Biochemist: The target is an ester cyclase from Deinococcus: MSNKNLAYRFAQSLTERDEPGYASLLHPDYVNHNAFAAPGKDGSVSVFFQGFVPALPDFRVTVEDVYEDGDTLIARFKYSGTFTHPLMGYVPTGQPIEMRSIDIWRVQGGLLAEHWDELNTLEVFVQMGAATLNAPAAPEVQA

The starting minibinder is: SKELARRQQKLYKELQAEAEKRLRAKGVEEPDVKGAEFYVLVQAVKLARAGLSLAEIREIIEEVIDEIEAQ

The two are predicted to dock like this:
């Protein structure tokens, strides 16, 4: 039985703002290795349903790729929306945000049980007005 | 430990519920209530990871909630 549908249900529940549907995908003993989230299942729910979803009323998650190998599920997502309410204490810019991730889950009993991810975090913080990237020096031209 | 982690999670829920109650009583709009709950959670977790006790976290986060409410 393929676990790939879990990735599509992950994206659909977030796009539809279906908190109970999202929470139902997670194992009760969920472990999230993303340090920006509070521990466990509750922390994962809070990141989205207290963070991104309220801050971006048009928040949408698109599945780009899904792979599996045994109980390992890998997905590539794109998250988008307009930053119109405070997020993590940052003043909303009213501008678009695009976040991209590669997520790895261990699946147990048909549920997402353990999670690792990598995101374009620096770009997202720049988009949020939370960080700036120092300008590089122009190359010196030798005569 | 697992027992400390359970007590920390209980504390986080209590602090978020307090923020929710106080902000709703002031008529704060729902997206901003949710955002404040998340901010409270993030700050509490940072303090826990820095090694502060449950009592220290509660005291500091109560001040954070006071500051949010004053906005």
């Amino acid at each position: 039985m393929s676990n790939k549908n879990l990735a599509y249900r992950f994206a659909q529940s977030l796009t539809e703002r279906d908190e109970p549907g999202y929470a139902s995908l997670l194992h009760p003993d969920y472990v999230n290795h993303n340090a920006f989230a509070a521990p466990g299942k509750d922390g994962s729910v809070s990141v989205f349903f207290q963070g991104f979803v309220p801050a971006l009323p048009d928040f949408r998650v698109t599945v780009e790729d899904v792979y599996e190998d045994g109980d390992t599920l890998i997905a590539r997502f794109k998250y988008s929306g307009t930053f119109t309410h405070p997020l993590m204490g940052y003043v909303p810019t009213g501008q678009p945000i695009e976040m991209r991730s590669i997520d790895i889950w261990r699946v147990q009993g048909g549920l997402l049980a353990e999670h690792w991810d990598e995101l374009n975090t620096l770009e997202v913080f720049v988009q949020m007005g939370a960080a700036t990237l120092n300008a590089p020096a122009a190359p010196e031209v030798q005569a | 430990s697992k027992e400390l982690a359970r007590r920390q999670q209980k504390l986080y829920k209590e602090l978020q519920a307090e923020a929710e109650k106080r902000l709703r009583a002031k008529g704060v709009e729902e997206p901003d209530v949710k955002g404040a709950e998340f901010y409270v959670l993030v700050q509490a977790v940072k303090l826990a990871r820095a090694g502060l006790s449950l009592a220290e976290i509660r005291e500091i986060i109560e001040e954070v909630i006071d500051e949010i409410e004053a906005q």

Structural biologist: The structures and binding effects here are all model predictions, so experiments might show something different.

Biochemist: In your opinion, does D to W at position 32 of the binder push affinity up or down?

Structural biologist: Far down, by prediction, so the starting design remains the incumbent. D32, on helix 2, hydrogen-bonds to the target's H85. With tryptophan, the binder has no reliable placement, perhaps because a bulky ring cannot replace that small polar partner.

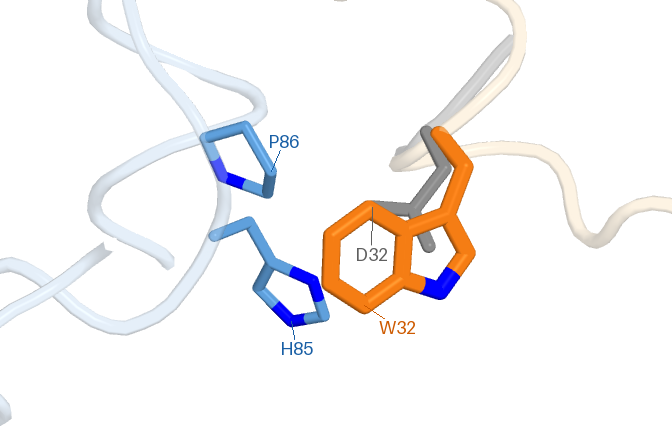
D to W at position 32 is overlaid on the incumbent's pose, with the old side chain gray, the new one orange and target H85 and P86 blue. Here and below, any dashes link polar atoms that lie close in one sampled model; the description keeps to bonds found in a majority of the models.

Biochemist: In what direction, if any, would F to W at position 38 with R to Q at position 49 move binding?

Structural biologist: Steeply downward, in the model. On helix 2, F38 nestles against target S46, V47, Q50, G51, L87 and M88, while R49 hydrogen-bonds to the backbone of target A35 and A37. No convincing complex emerges afterward. Tryptophan may be too large or glutamine too short, but this step cannot separate them.

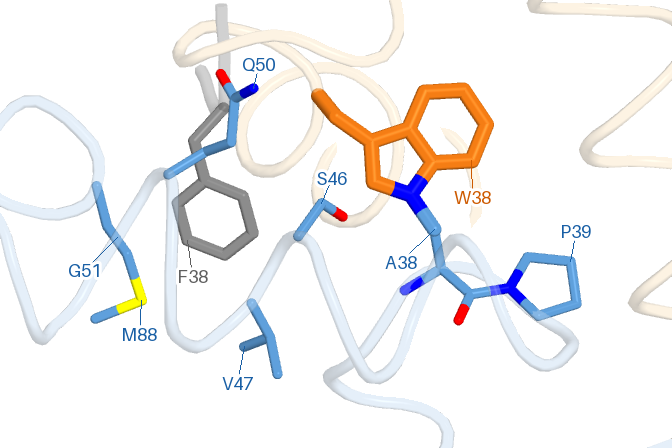
F to W at position 38 is shown among target residues including S46, V47, Q50 and M88.

Biochemist: Were the binder to carry D to I at position 32 and G to E at position 35, how would it fare?

Structural biologist: Likely far worse than the incumbent. Isoleucine cannot make D32's hydrogen bond to target H85, and G35, also on helix 2, only grazes target Q50 and P86. A glutamate might crowd that gap, though the variant's placement is too uncertain to tell.

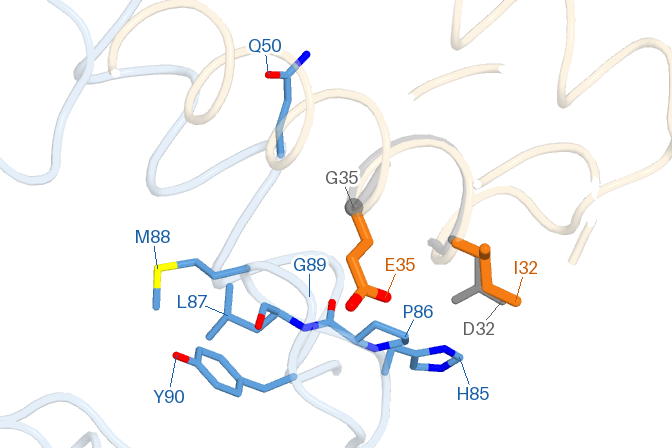
D to I at position 32 and G to E at position 35 are overlaid near target Q50, H85 and P86.

Biochemist: Would you expect F to A at position 38 to raise or lower affinity?

Structural biologist: The prediction lowers it greatly. Alanine removes the ring that spans the target's helix around V47 and its loop at L87 and M88, and the binder finds no dependable seat. That suggests F38 is a hydrophobic anchor.

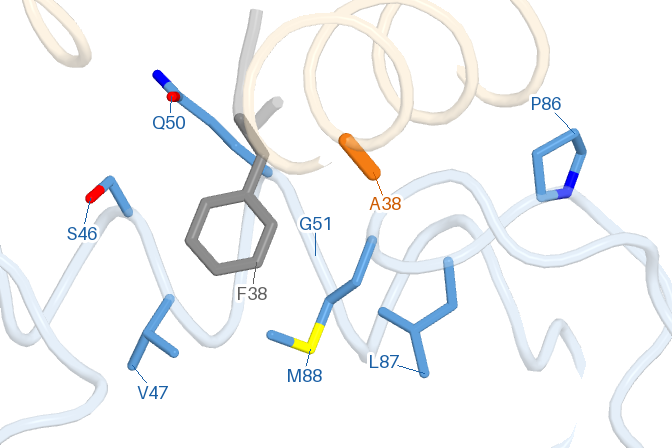
F to A at position 38 is shown with target residues including V47, Q50, L87 and M88.

Biochemist: Which way, if either, does binding move with P to I at position 31 and E to R at position 37?

Structural biologist: Sharply downward, as computed. In helix 2, P31 rests against target P54 and H85, and E37 hydrogen-bonds to target Q50. The new contacts cannot be assigned with confidence. Losing proline's compact ring, reversing the charge, or both could be responsible.

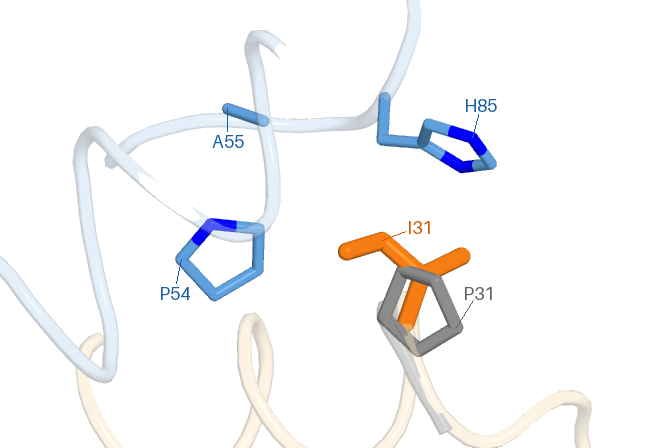
P to I at position 31 is overlaid beside target P54, A55 and H85.

Biochemist: How would a binder with K to E at position 13 compare with the incumbent?

Structural biologist: It is predicted to fare much worse. K13 reaches from helix 1 to form a salt bridge with the target's D42. Glutamate would put like charges together, which may be why no clear binding arrangement survives.

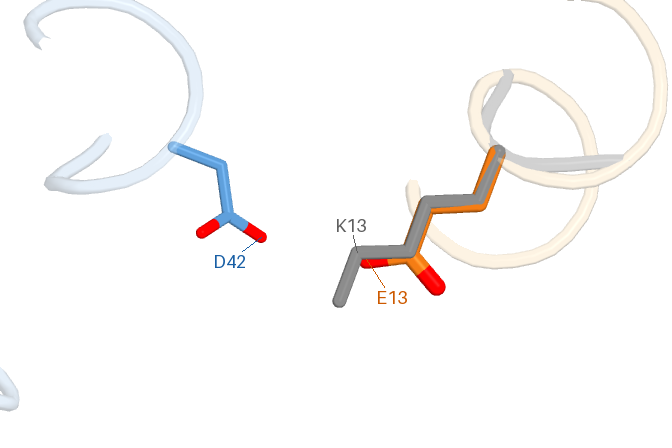
K to E at position 13 is overlaid opposite target D42.

Biochemist: What is your view of L to Y at position 41 with V to A at position 45: affinity up or down?

Structural biologist: Well down, in the model, with the docking unresolved. Both helix 2 residues lie against the target's A38, and V45 also meets target P39. Aliphatic side chains seem suited to this nonpolar loop; tyrosine might overfill the space, while alanine might leave a gap.

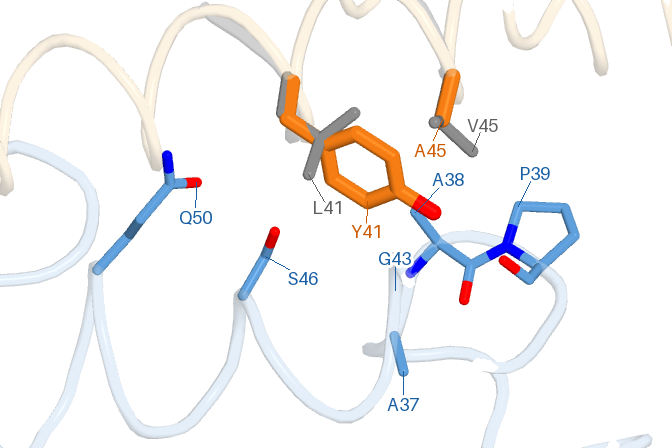
L to Y at position 41 and V to A at position 45 are overlaid near target A37, A38 and P39.

Biochemist: Where, if anywhere, does K to Q at position 13 take binding?

Structural biologist: Far downward, by prediction. Neutral glutamine cannot form the salt bridge to target D42, and the binder again lacks a trustworthy position. Since it fails as glutamate does, the positive charge itself probably matters, beyond simply avoiding repulsion.

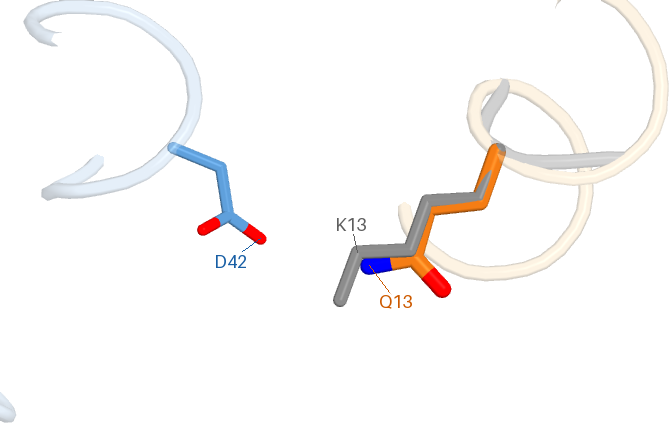
K to Q at position 13 is overlaid beside target D42.

Biochemist: Suppose the binder carries K to N at position 34 and R to I at position 49. How does it fare?

Structural biologist: Likely much worse than the incumbent. K34, on helix 2, lies along target Q50 and P54, and asparagine has less reach. Isoleucine cannot supply R49's hydrogen bonds to the target backbone. Either loss could explain why the model settles on no complex.

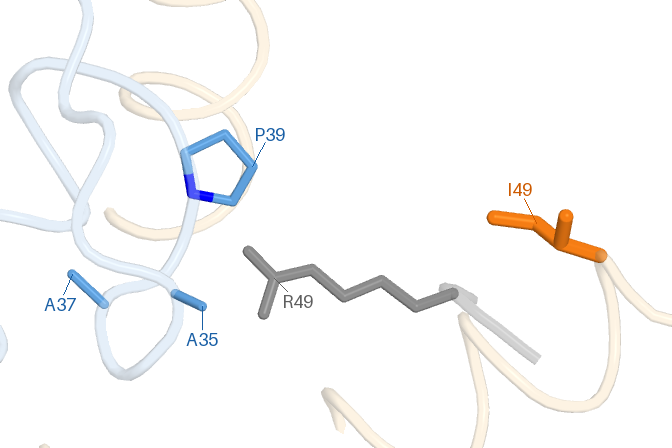
R to I at position 49 is overlaid near target A35, A37 and P39.

Biochemist: Do you think E to Q at position 37 pushes affinity up or down?

Structural biologist: Far up, in the prediction, and this becomes the incumbent. E37 hydrogen-bonds to target Q50, whereas Q37 only brushes it, and the binder shifts its position. That lighter contact doesn't explain the gain. Possibly a neutral amide is cheaper to shield from water than a carboxylate, or permits a better overall fit.

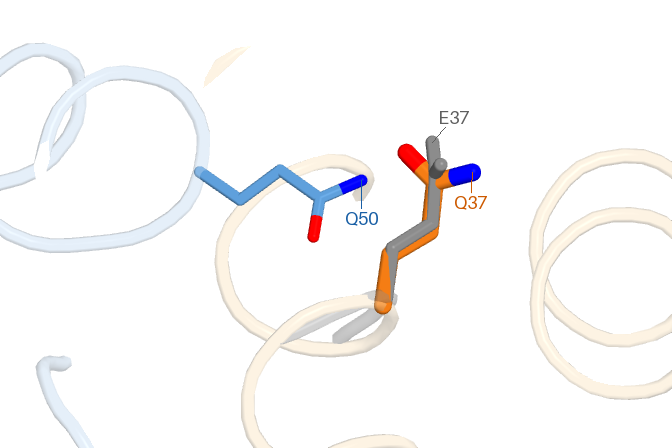
E to Q at position 37 is shown with target Q50.

Biochemist: In what direction, if any, would Q to R at position 8 plus V to M at position 42 move binding?

Structural biologist: Upward, as modelled, so both join Q37 in the new incumbent. Position 8, on helix 1, has no consistent target contact before or after. On helix 2, V42 has none either, but M42 reaches target F36 and M88, and the binder shifts again. A longer, flexible side chain finding a hydrophobic patch is a plausible cause, though neither change is tested alone.

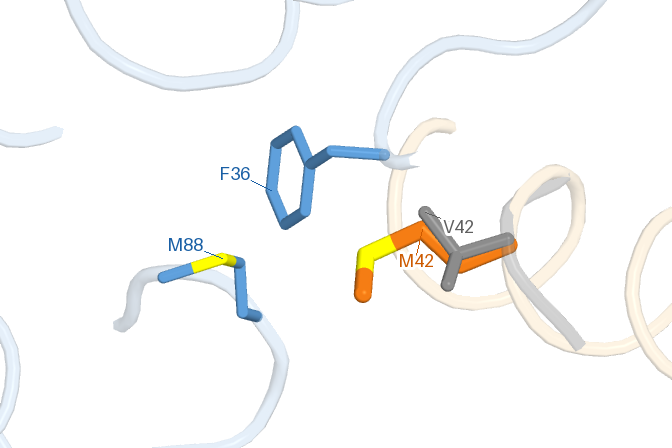
V to M at position 42 is shown with target F36 and M88.

Biochemist: Were it to carry G to M at position 35, how would the binder do against this incumbent?

Structural biologist: Likely far worse. Glycine just skims target Q50 and P86, and methionine leaves the complex ill-defined. Together with the earlier variant containing glutamate there, this suggests little room for a long side chain.

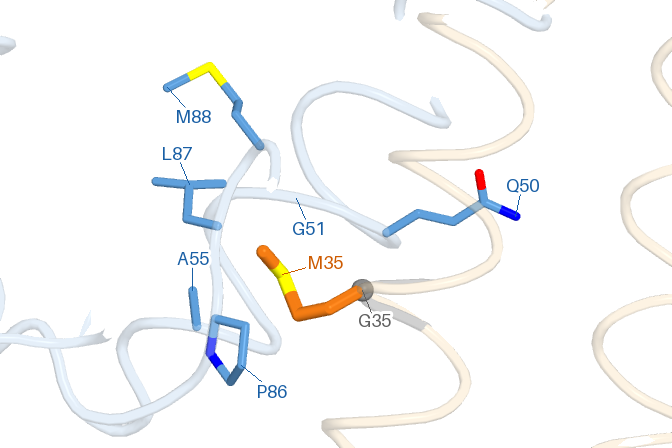
G to M at position 35 is overlaid among target residues including Q50, G51, P86 and L87.

Biochemist: Does L to Y at position 41, on its own, send affinity up or down?

Structural biologist: Down heavily, the model says. Leucine fits against target A38, whereas tyrosine yields no credible docking. The binder's V45 is intact this time, so tyrosine alone is enough to do harm, probably through its rigid bulk.

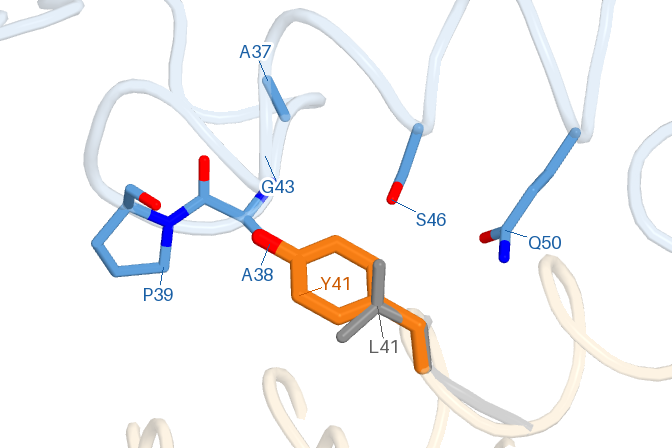
L to Y at position 41 is overlaid near target A38, G43 and S46.

Biochemist: Which way, if at all, would Y to F at position 39 move binding?

Structural biologist: Neither; predicted binding stays about level, and the incumbent keeps Y39. That helix 2 tyrosine leans on target G89, while phenylalanine touches both G89 and M88. The hydroxyl appears dispensable, and the added contact brings no evident benefit.

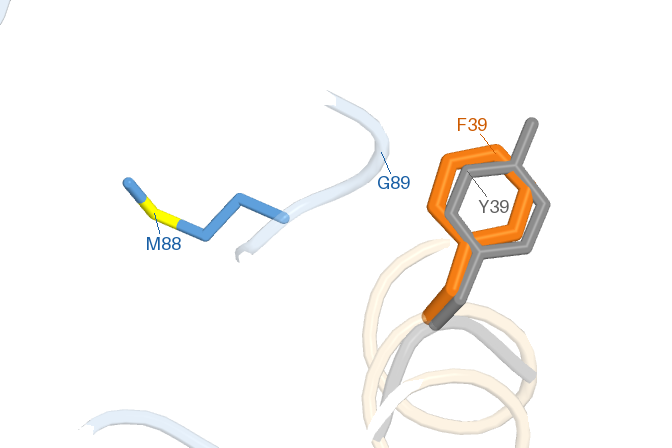
Y to F at position 39 is shown beside target M88 and G89.

Biochemist: How would the binder fare with L to R at position 41?

Structural biologist: Likely far worse than the incumbent. Arginine keeps the contact with target A38 and adds one with target D42, though without a salt bridge, and the binder's Y39 picks up target M88. These contacts don't account for the drop. Partly burying a large charged group where leucine fits may be costly.

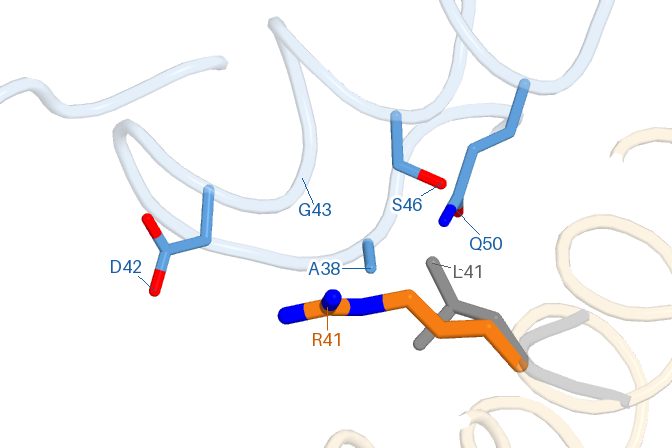
L to R at position 41 is shown with target residues including A38, D42 and S46.

Biochemist: I'd welcome your opinion on K to I at position 34: affinity up or down?

Structural biologist: Down a long way, as computed. Lysine runs along target Q50 and P54, but with isoleucine the binder cannot be placed reliably. Isoleucine and the earlier asparagine are both shorter, branched and uncharged, so reach, flexibility or charge may matter here.

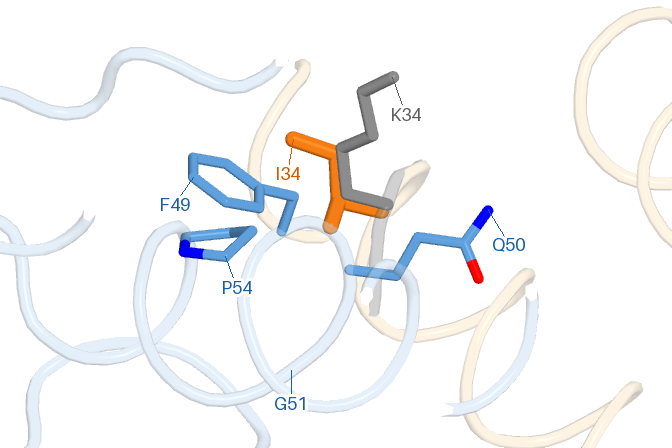
K to I at position 34 is overlaid beside target F49, Q50, G51 and P54.

Biochemist: In what direction, if any, do Q to R at position 16 and P to E at position 31 move binding?

Structural biologist: Downward, by prediction, so neither is kept. Q16, on helix 1, hydrogen-bonds to target Q50. R16 retains that and adds a hydrogen bond to target S46 and a salt bridge to target D42. E31 still meets target P54 and H85, and the binder's Q37 now presses against and hydrogen-bonds to target Q50.

However, the binder's K13 loses its bridge to target D42, and its D32 loses the bond to target H85. The new interactions may displace more useful ones, though neither change can be blamed individually.

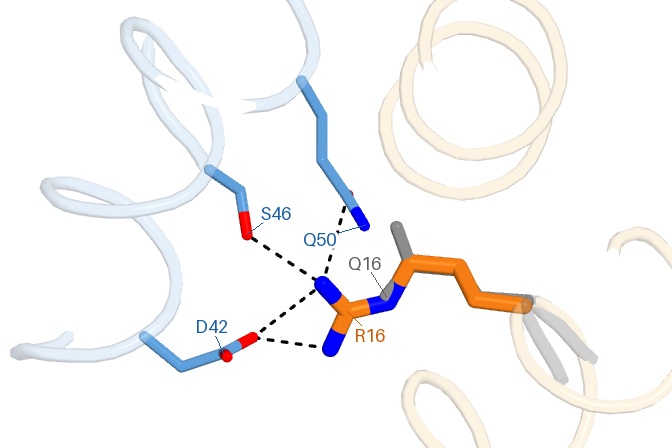
Q to R at position 16 is shown with target D42, S46 and Q50.

Biochemist: Which design comes out best overall?

Structural biologist: The one carrying Q to R at position 8, E to Q at position 37 and V to M at position 42. It is predicted to bind far better than the start, with a confidently modelled interface.

Its sequence is: SKELARRRQKLYKELQAEAEKRLRAKGVEEPDVKGAQFYVLMQAVKLARAGLSLAEIREIIEEVIDEIEAQ

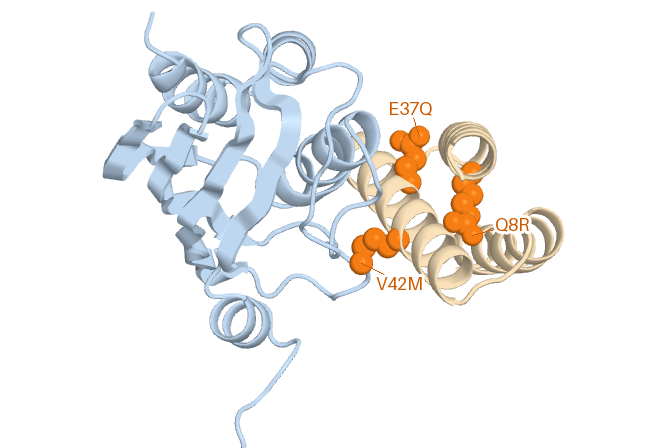
The whole final complex shows the target in pale blue and the binder in pale orange, with side chains that differ from the start as orange spheres.

Biochemist: So what does this target want from a binder?

Structural biologist: The predictions favor a closely fitted hydrophobic face on helix 2. F38 sits between the target's helix and its L87 and M88, aliphatic L41 and V45 cover the target loop at A38 and P39, and M42, gained alongside R8, extends to target F36 and M88. Position 39 accepts tyrosine or phenylalanine, position 35 does best as glycine, and position 37 prefers neutral glutamine to glutamate.

Around that face, they favor positive K13 opposite target D42 and long, flexible K34 along target Q50 and P54. The best design also keeps P31 against target P54 and H85, with hydrogen bonds from D32 to target H85, Q16 to target Q50, and R49 to the target backbone at A35 and A37. The evidence for Q16, P31 and R49 comes only from paired changes.

The predictions argue against alanine at 38, large side chains at 32 or 35, tyrosine or arginine at 41, isoleucine at 34, and losing the positive charge at 13. They also caution against judging a change by the contacts it adds, since a variant can gain contacts and still be predicted to bind less well.